Mutations in a minibinder against a hookworm peptidase domain

The target is the peptidase A2 domain-containing protein of Ancylostoma duodenale.

Target sequence: MYVEAKVNQRPVSFLLDTGSDMTLLNENVWRSMGAPKLEKTNVVVKNASGSSVKIHGKLWCEFEIKGSRSEGYAYVTPHNSLLGLEWIQKNKNMSYYMRMMVAEVKADQNGNVAIEEVVP

Starting binder sequence: MISEKLKRMVRRMVKIVVENKGEMSDEDKKALKKELKKEIKKLEKLAKETDNENDNDLQLSLIVAIFILKKLIRSL

The predicted pose of the binder on its target:
Amino acid sequence: MYVEAKVNQRPVSFLLDTGSDMTLLNENVWRSMGAPKLEKTNVVVKNASGSSVKIHGKLWCEFEIKGSRSEGYAYVTPHNSLLGLEWIQKNKNMSYYMRMMVAEVKADQNGNVAIEEVVP
Amino acid sequence: MISEKLKRMVRRMVKIVVENKGEMSDEDKKALKKELKKEIKKLEKLAKETDNENDNDLQLSLIVAIFILKKLIRSL
Repeated sequence: MYVEAKVNQRPVSFLLDTGSDMTLLNENVWRSMGAPKLEKTNVVVKNASGSSVKIHGKLWCEFEIKGSRSEGYAYVTPHNSLLGLEWIQKNKNMSYYMRMMVAEVKADQNGNVAIEEVVP
Repeated sequence: MISEKLKRMVRRMVKIVVENKGEMSDEDKKALKKELKKEIKKLEKLAKETDNENDNDLQLSLIVAIFILKKLIRSL
């Protein structure tokens, strides 16, 4: 499933795949934005098979999904653009829906309250 | 417009995985992954069918639900 977004006022199509908690931005999409300067990062991203994903750097973005605006880092990669958990949690509406969908689990004493805690 | 049916289904799946994954056999995990994939396909179809109805809340809730179910599959 693809999610259509505006990222720094440009249309970007993200794959909705849970291989990363971080939002990834394809390097060709980054170039189409004018290749803005990237910040250095030590974040390690692994794909579904457990292999490390190459990260060129991070970019602070304003993003909008279905009329809901927020801000967050995207991590630039030679691989496909992926919508990650961090951007979902920064988006007010999606964060609200996520909390509603996991609310009773959060009430447990085990601390399994966030989806990231379900998937170590 | 998010339905109570959608919320209840996702909450149930999250609860099942969180409470049982440490005790599940490989066969149980495979069966649960199959059920999760079936639910994801239903939600993806609904998201596609309703995309042009200008219901942003429904679309956002479906994106989140699908994300959660996919993450549950990865955890198994």

All structures and binding changes described here are computational predictions, and none is confirmed by measurement.

Round 1. After I66F+I68L, the binder is predicted to lose affinity relative to the baseline (the best design so far, initially the starting sequence). Both helix 3 positions keep their target partners, with Phe66 adding Asp17 and Leu68 adding Val102. However, binder Ser61 and Arg74 lose packing on target Tyr97 and Thr18, respectively, suggesting that the new shapes unsettle the helix. Neither mutation is kept.

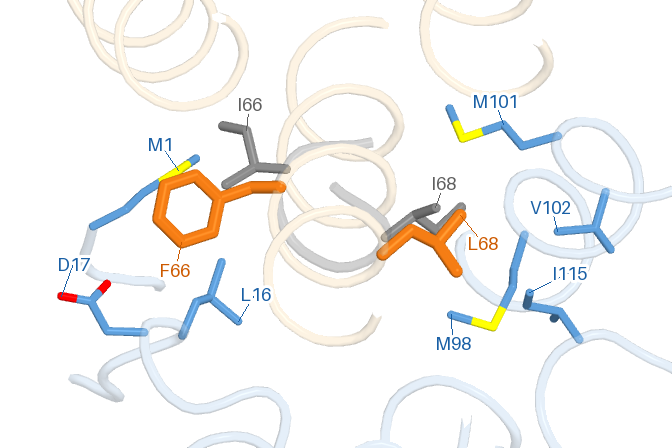
I66F+I68L near target Leu16, Asp17, Met98 and Val102, with old side chains gray, new ones orange and target residues blue. Only one of the repeated predictions is pictured each time, with dashes for its possible hydrogen bonds; the text goes by what most predictions agree on, which may be fewer bonds.

Round 2. Predicted engagement of the target by the K7Q+R11E variant persists essentially unchanged. In helix 1, Glu11 lacks the hydrogen bond from Arg11 to the target's Met100 backbone and sits near the like-charged target Glu104. Gln7 gains a bond to that same backbone, which may compensate. The baseline stands.

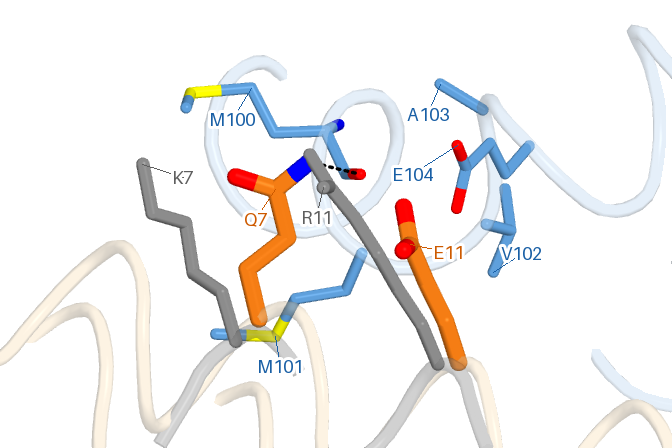
K7Q+R11E beside target Met100, Met101 and Glu104.

Round 3. The binder with F67T is a far weaker predicted hit than the baseline. Phe67, in helix 3, packs against target Leu16, Gly84, Leu85, Ile88 and Met98, whereas Thr67 reaches only Ile88. The small polar side chain probably leaves this hydrophobic pocket largely empty. Phe67 stays.

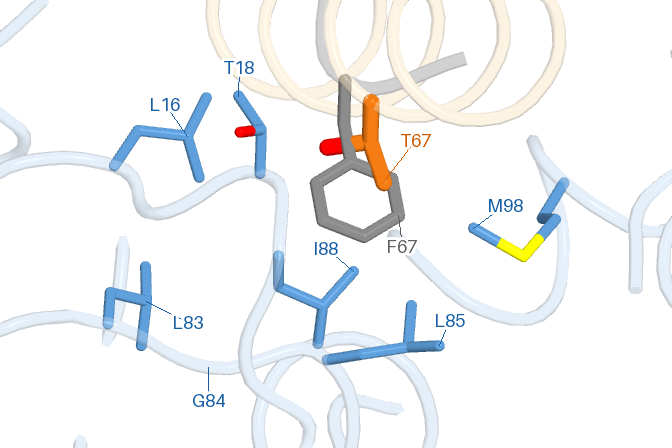
F67T among target Leu16, Leu85, Ile88 and Met98.

Round 4. With V64Y, predicted binding suffers severely. Val64, in helix 3, rests on the target's helical Met94, Tyr97 and Met98. Tyr64 reaches farther, to target Leu85, Ile88 and Arg99 among others, but the binder shifts, and its Arg11 loses the bond to target Met100. The ring appears too large for the original fit, so Val64 is retained.

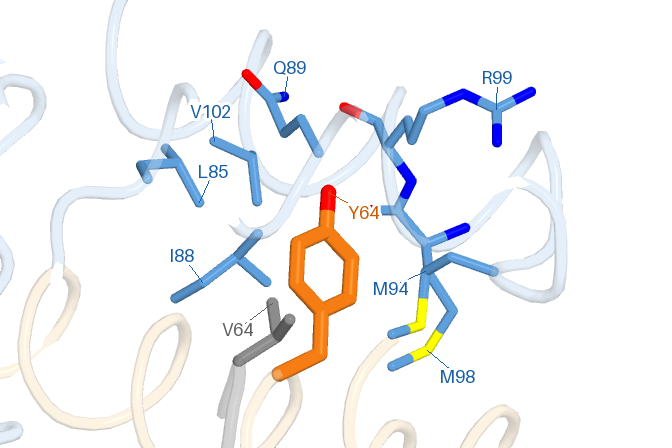
V64Y amid target Leu85, Ile88, Met94, Met98 and Arg99.

Round 5. The binder is changed by K71R, and predicted binding is enhanced. Lys71, in helix 3, forms a salt bridge with target Asp21 and packs on Val119. Arg71 keeps the bridge and adds hydrogen bonds to the target backbone at Gly19 and Val119. Its branched guanidinium group probably helps by engaging both loops at once. This variant becomes the baseline.

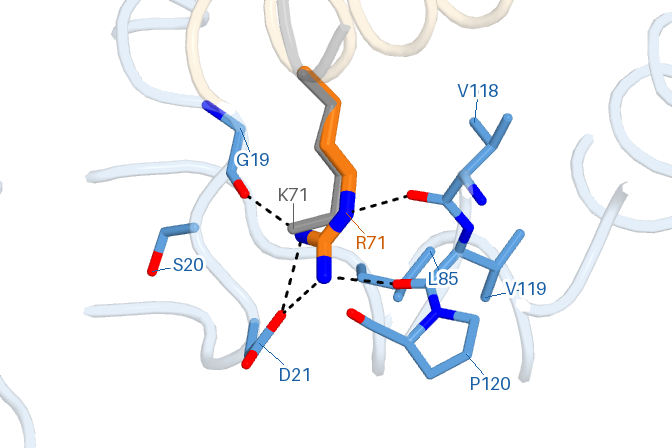
K71R near target Gly19, Asp21 and Val119.

Round 6. In terms of predicted binding, K15A leaves the binder on par with the baseline. Both Lys15 and Ala15, in helix 1, only graze target Val105, so the long charged side chain seems to contribute little. The mutation is not adopted.

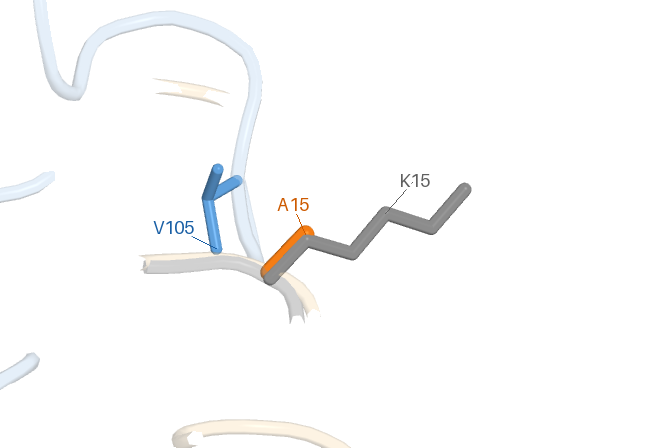
K15A next to target Val105.

Round 7. After D28Q, the binder is expected to match the baseline in affinity. Neither side chain at this helix 2 position touches the target consistently, which is probably why removing the charge matters little. Asp28 remains.

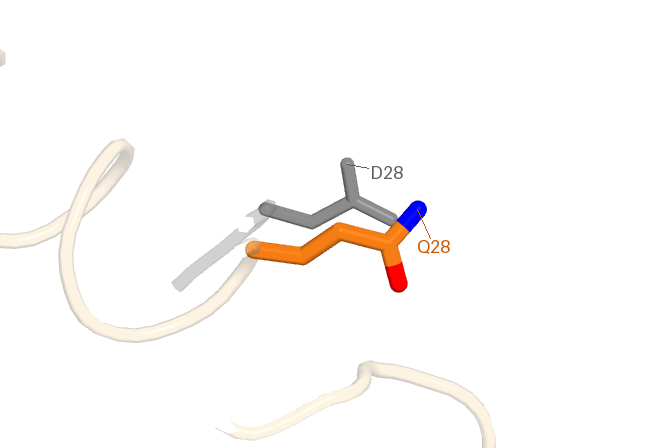
D28Q, with no target residue close enough to draw.

Round 8. Modelled engagement by the F67M variant wanes. Met67 keeps the contacts with target Gly19, Gly84 and Ile88 and adds Leu16, but gives up Leu85 and Met98. A flexible hydrophobic chain apparently fills the pocket better than threonine but less well than an aromatic ring. Phe67 is kept.

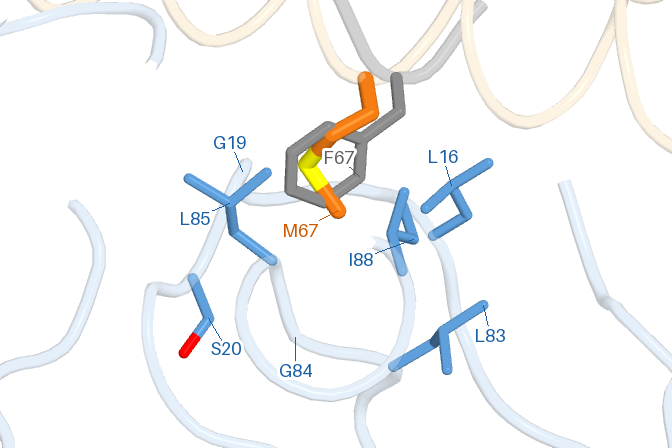
F67M among target Leu16, Gly19, Leu85 and Ile88.

Round 9. The binder with E19P is a weaker predicted hit than the baseline. Neither residue at this helix 1 position makes a lasting target contact. Elsewhere, binder Ile2 gains target Tyr97 and binder Leu60 loses target Asn93. These contacts do not clearly explain the loss, though proline may distort the helix. The mutation is dropped.

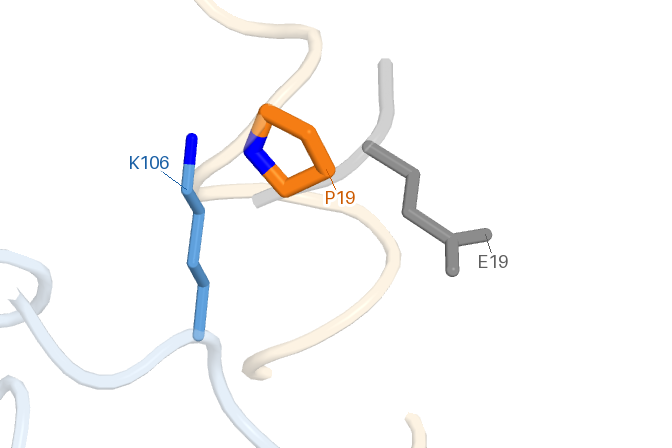
E19P near target Lys106.

Round 10. With S61A, predicted binding is unaffected. Ala61 packs on target Tyr97 from helix 3 just as Ser61 does, suggesting that the hydroxyl is dispensable. The baseline is unchanged.

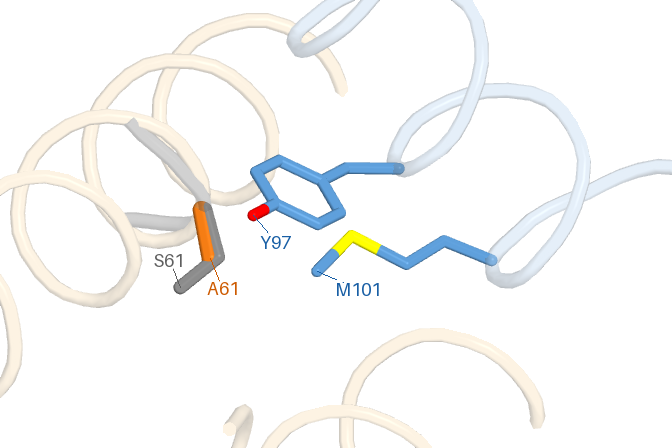
S61A beside target Tyr97 and Met101.

Round 11. The binder is changed by D57T+V64K, and predicted binding is greatly impaired. In the baseline, Asp57 of helix 3 hydrogen-bonds to target Tyr97, and Val64 sits against target Met94, Tyr97 and Met98. The variant cannot be placed reliably, so its contacts are unknown. Burying a charged lysine there is a plausible cause, but the two mutations are not separated. Both are discarded.

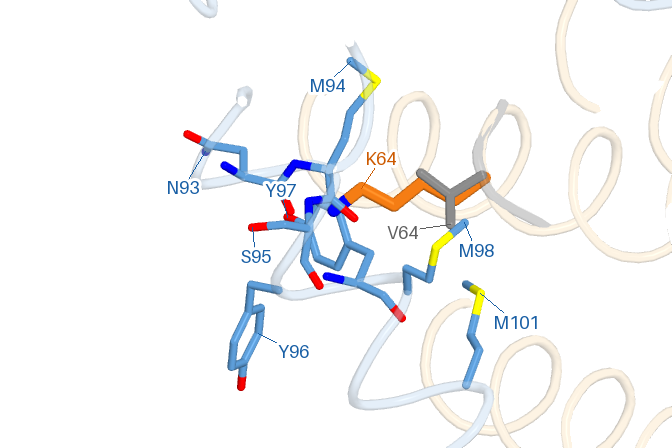
V64K near target Met94, Tyr97 and Met98, with the variant superimposed on the baseline's pose.

Round 12. For binding the target, R11P is predicted to make the binder inferior to the baseline. Pro11 still packs on target Met101 but loses the hydrogen bond to the Met100 backbone. Glu11 also lacks that bond and is tolerated, albeit alongside Gln7, so proline's disruption of helix 1 may contribute. Arg11 stays.

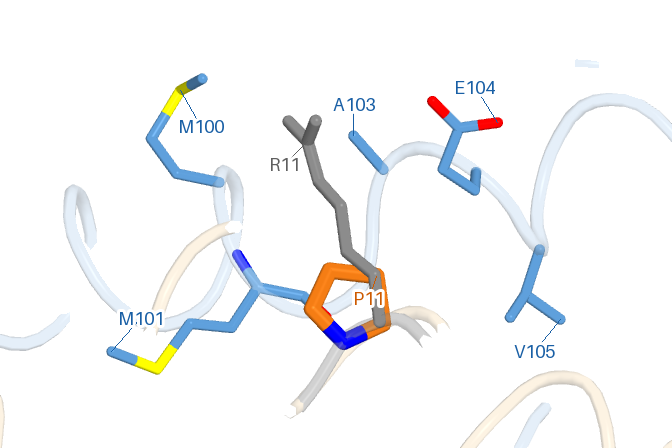
R11P beside target Met100, Met101 and Glu104.

Round 13. After V14K+R74G, the binder shows a large predicted loss in affinity. In helix 1, Val14 only brushes target Met101, Val102 and Val118, while Lys14 puts a charged residue against Val102. In helix 3, Gly74 forfeits the salt bridge from Arg74 to target Asp21 and its bond to the Gly19 backbone. Either change could be costly, and neither is carried forward.

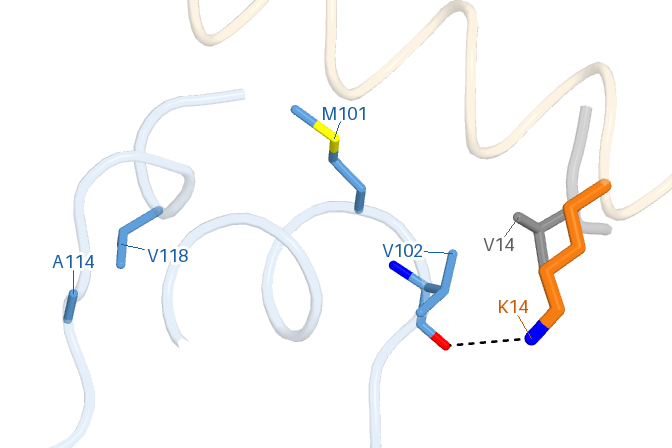
V14K near target Met101, Val102 and Val118.

Round 14. Predicted engagement by the K7I+S61V variant intensifies. Ile7 packs on target Met100 as well as Met101, which Lys7 already touches, and Val61 takes over the contact with target Tyr97. Binder Val64 gains target Met101 and binder Lys70 gains a bond to the target's Asp17 backbone, although binder Leu6 loses Met101. Nonpolar side chains plausibly suit this methionine-rich surface, but neither mutation can be credited alone. The variant becomes the baseline.

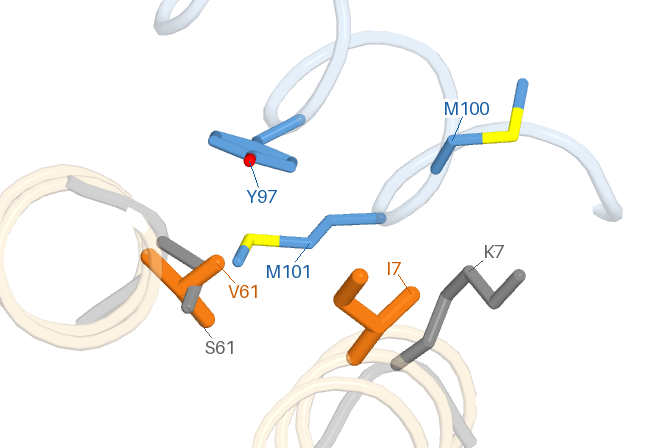
K7I+S61V against target Tyr97, Met100 and Met101.

Round 15. The binder with A47Y is predicted to be comparable to the baseline. In helix 2, Tyr47 keeps the contact of Ala47 with target Met1 and adds Lys66. Binder Gln59 gains a hydrogen bond to that lysine, while binder Arg71 loses packing on target Pro120. These changes may offset one another, and Ala47 is retained.

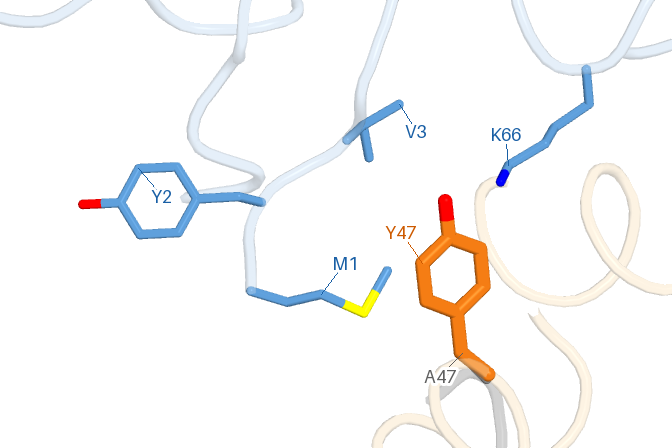
A47Y beside target Met1 and Lys66.

Round 16. With V10F+Q59R, predicted binding suffers. Phe10, like Val10, packs on target Met101 from helix 1. In helix 3, Gln59 packs on target Lys66, but Arg59 instead bonds to the target's Tyr2 backbone. Binder Asp51 loses its salt bridge to Lys66, and binder Asn56 loses its backbone bond and packing there. Placing arginine near lysine may disrupt this network, though Phe10 could share the blame. The pair is rejected.

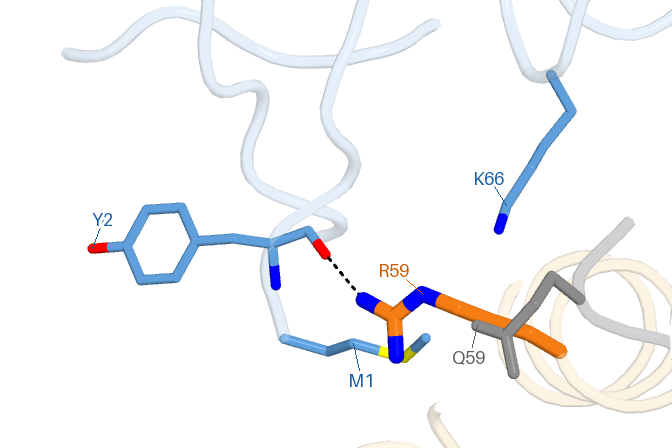
Q59R near target Met1, Tyr2 and Lys66.

Round 17. The binder is changed by I2M+D28Q, with no net effect on predicted binding. Position 2 in helix 1 and position 28 in helix 2 lack persistent target contacts both before and after, consistent with this indifference. The baseline stands.

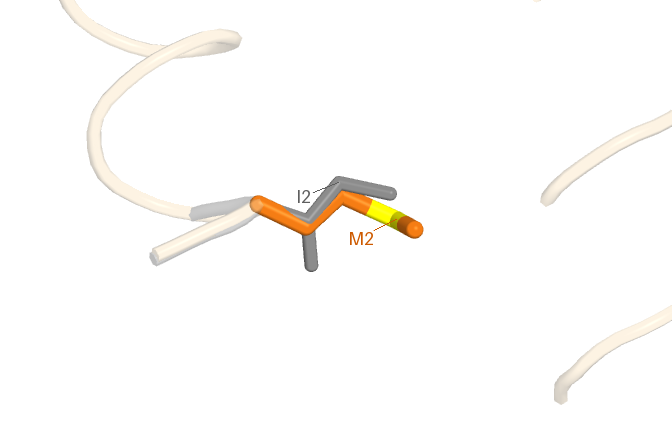
I2M, with no target residue within drawing range.

Round 18. In predicted binding, R12K+D28Q leaves the binder level with the baseline. The helix 1 exchange preserves a positive charge, and neither position engages the target steadily. Binder Arg71 loses packing on target Pro120 at no evident cost. Neither mutation is adopted.

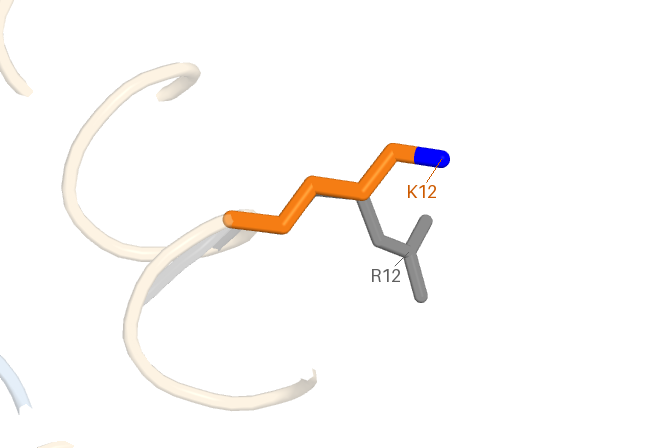
R12K, with no target residue near enough to show.

Round 19. After V18M+D28Q, the binder is expected to show parity in affinity with the baseline. In helix 1, Met18 packs on target Val118 where Val18 packs on Val105, apparently an even trade of hydrophobic contacts. Gln28 again has no steady partner. The baseline is retained.

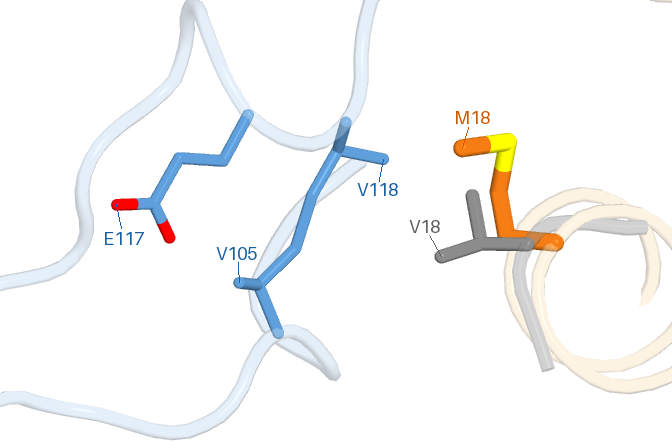
V18M near target Val105 and Val118.

The best design overall is that of round 14, carrying K7I+S61V+K71R. It is predicted to bind far better than the starting design, with a confidently modelled interface.

Final binder sequence: MISEKLIRMVRRMVKIVVENKGEMSDEDKKALKKELKKEIKKLEKLAKETDNENDNDLQLVLIVAIFILKRLIRSL

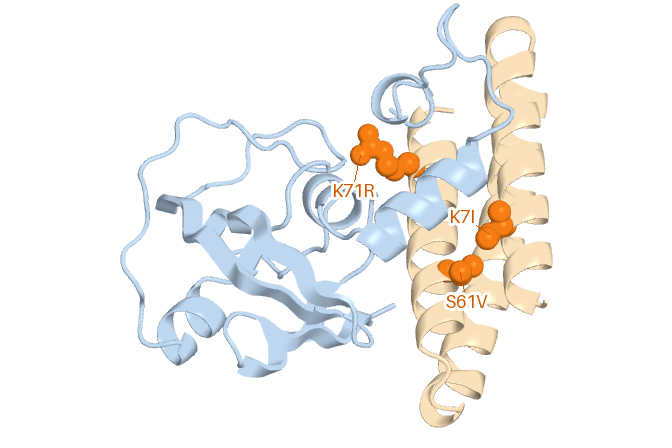
The final complex, with the target pale blue, the binder pale orange and side chains that differ from the start shown as orange spheres.

The predictions favor a binder whose helix 3 presents a closely fitted hydrophobic face. Position 67 prefers phenylalanine in the pocket lined by target Leu16, Leu85, Ile88 and Met98, and position 64 suits a compact valine against target Met94, Tyr97 and Met98. Binder Leu60, Ile63, Ile66 and Ile68 complete this face. Ile7 and Val61, as a pair, extend the nonpolar packing over target Tyr97, Met100 and Met101.

Around this core, the predictions favor polar groups with specific partners. Arginine at position 71 reaches target Asp21 and nearby backbone, while binder Lys70 and Arg74 bond to the same loop. Designs that keep binder Asp51, Asn56 and Gln59 around target Lys66 also fare well.

The predictions argue against a smaller or more flexible residue at position 67, a bulky one at 64, and proline at 11 or 19. On evidence from paired mutations only, they also caution against lysine at 14 or 64, arginine at 59 and removal of Arg74. Substitutions tried at positions 2, 12, 15, 18, 28 and 47 make little difference, and extra contacts bring no predicted benefit here when they displace the existing fit.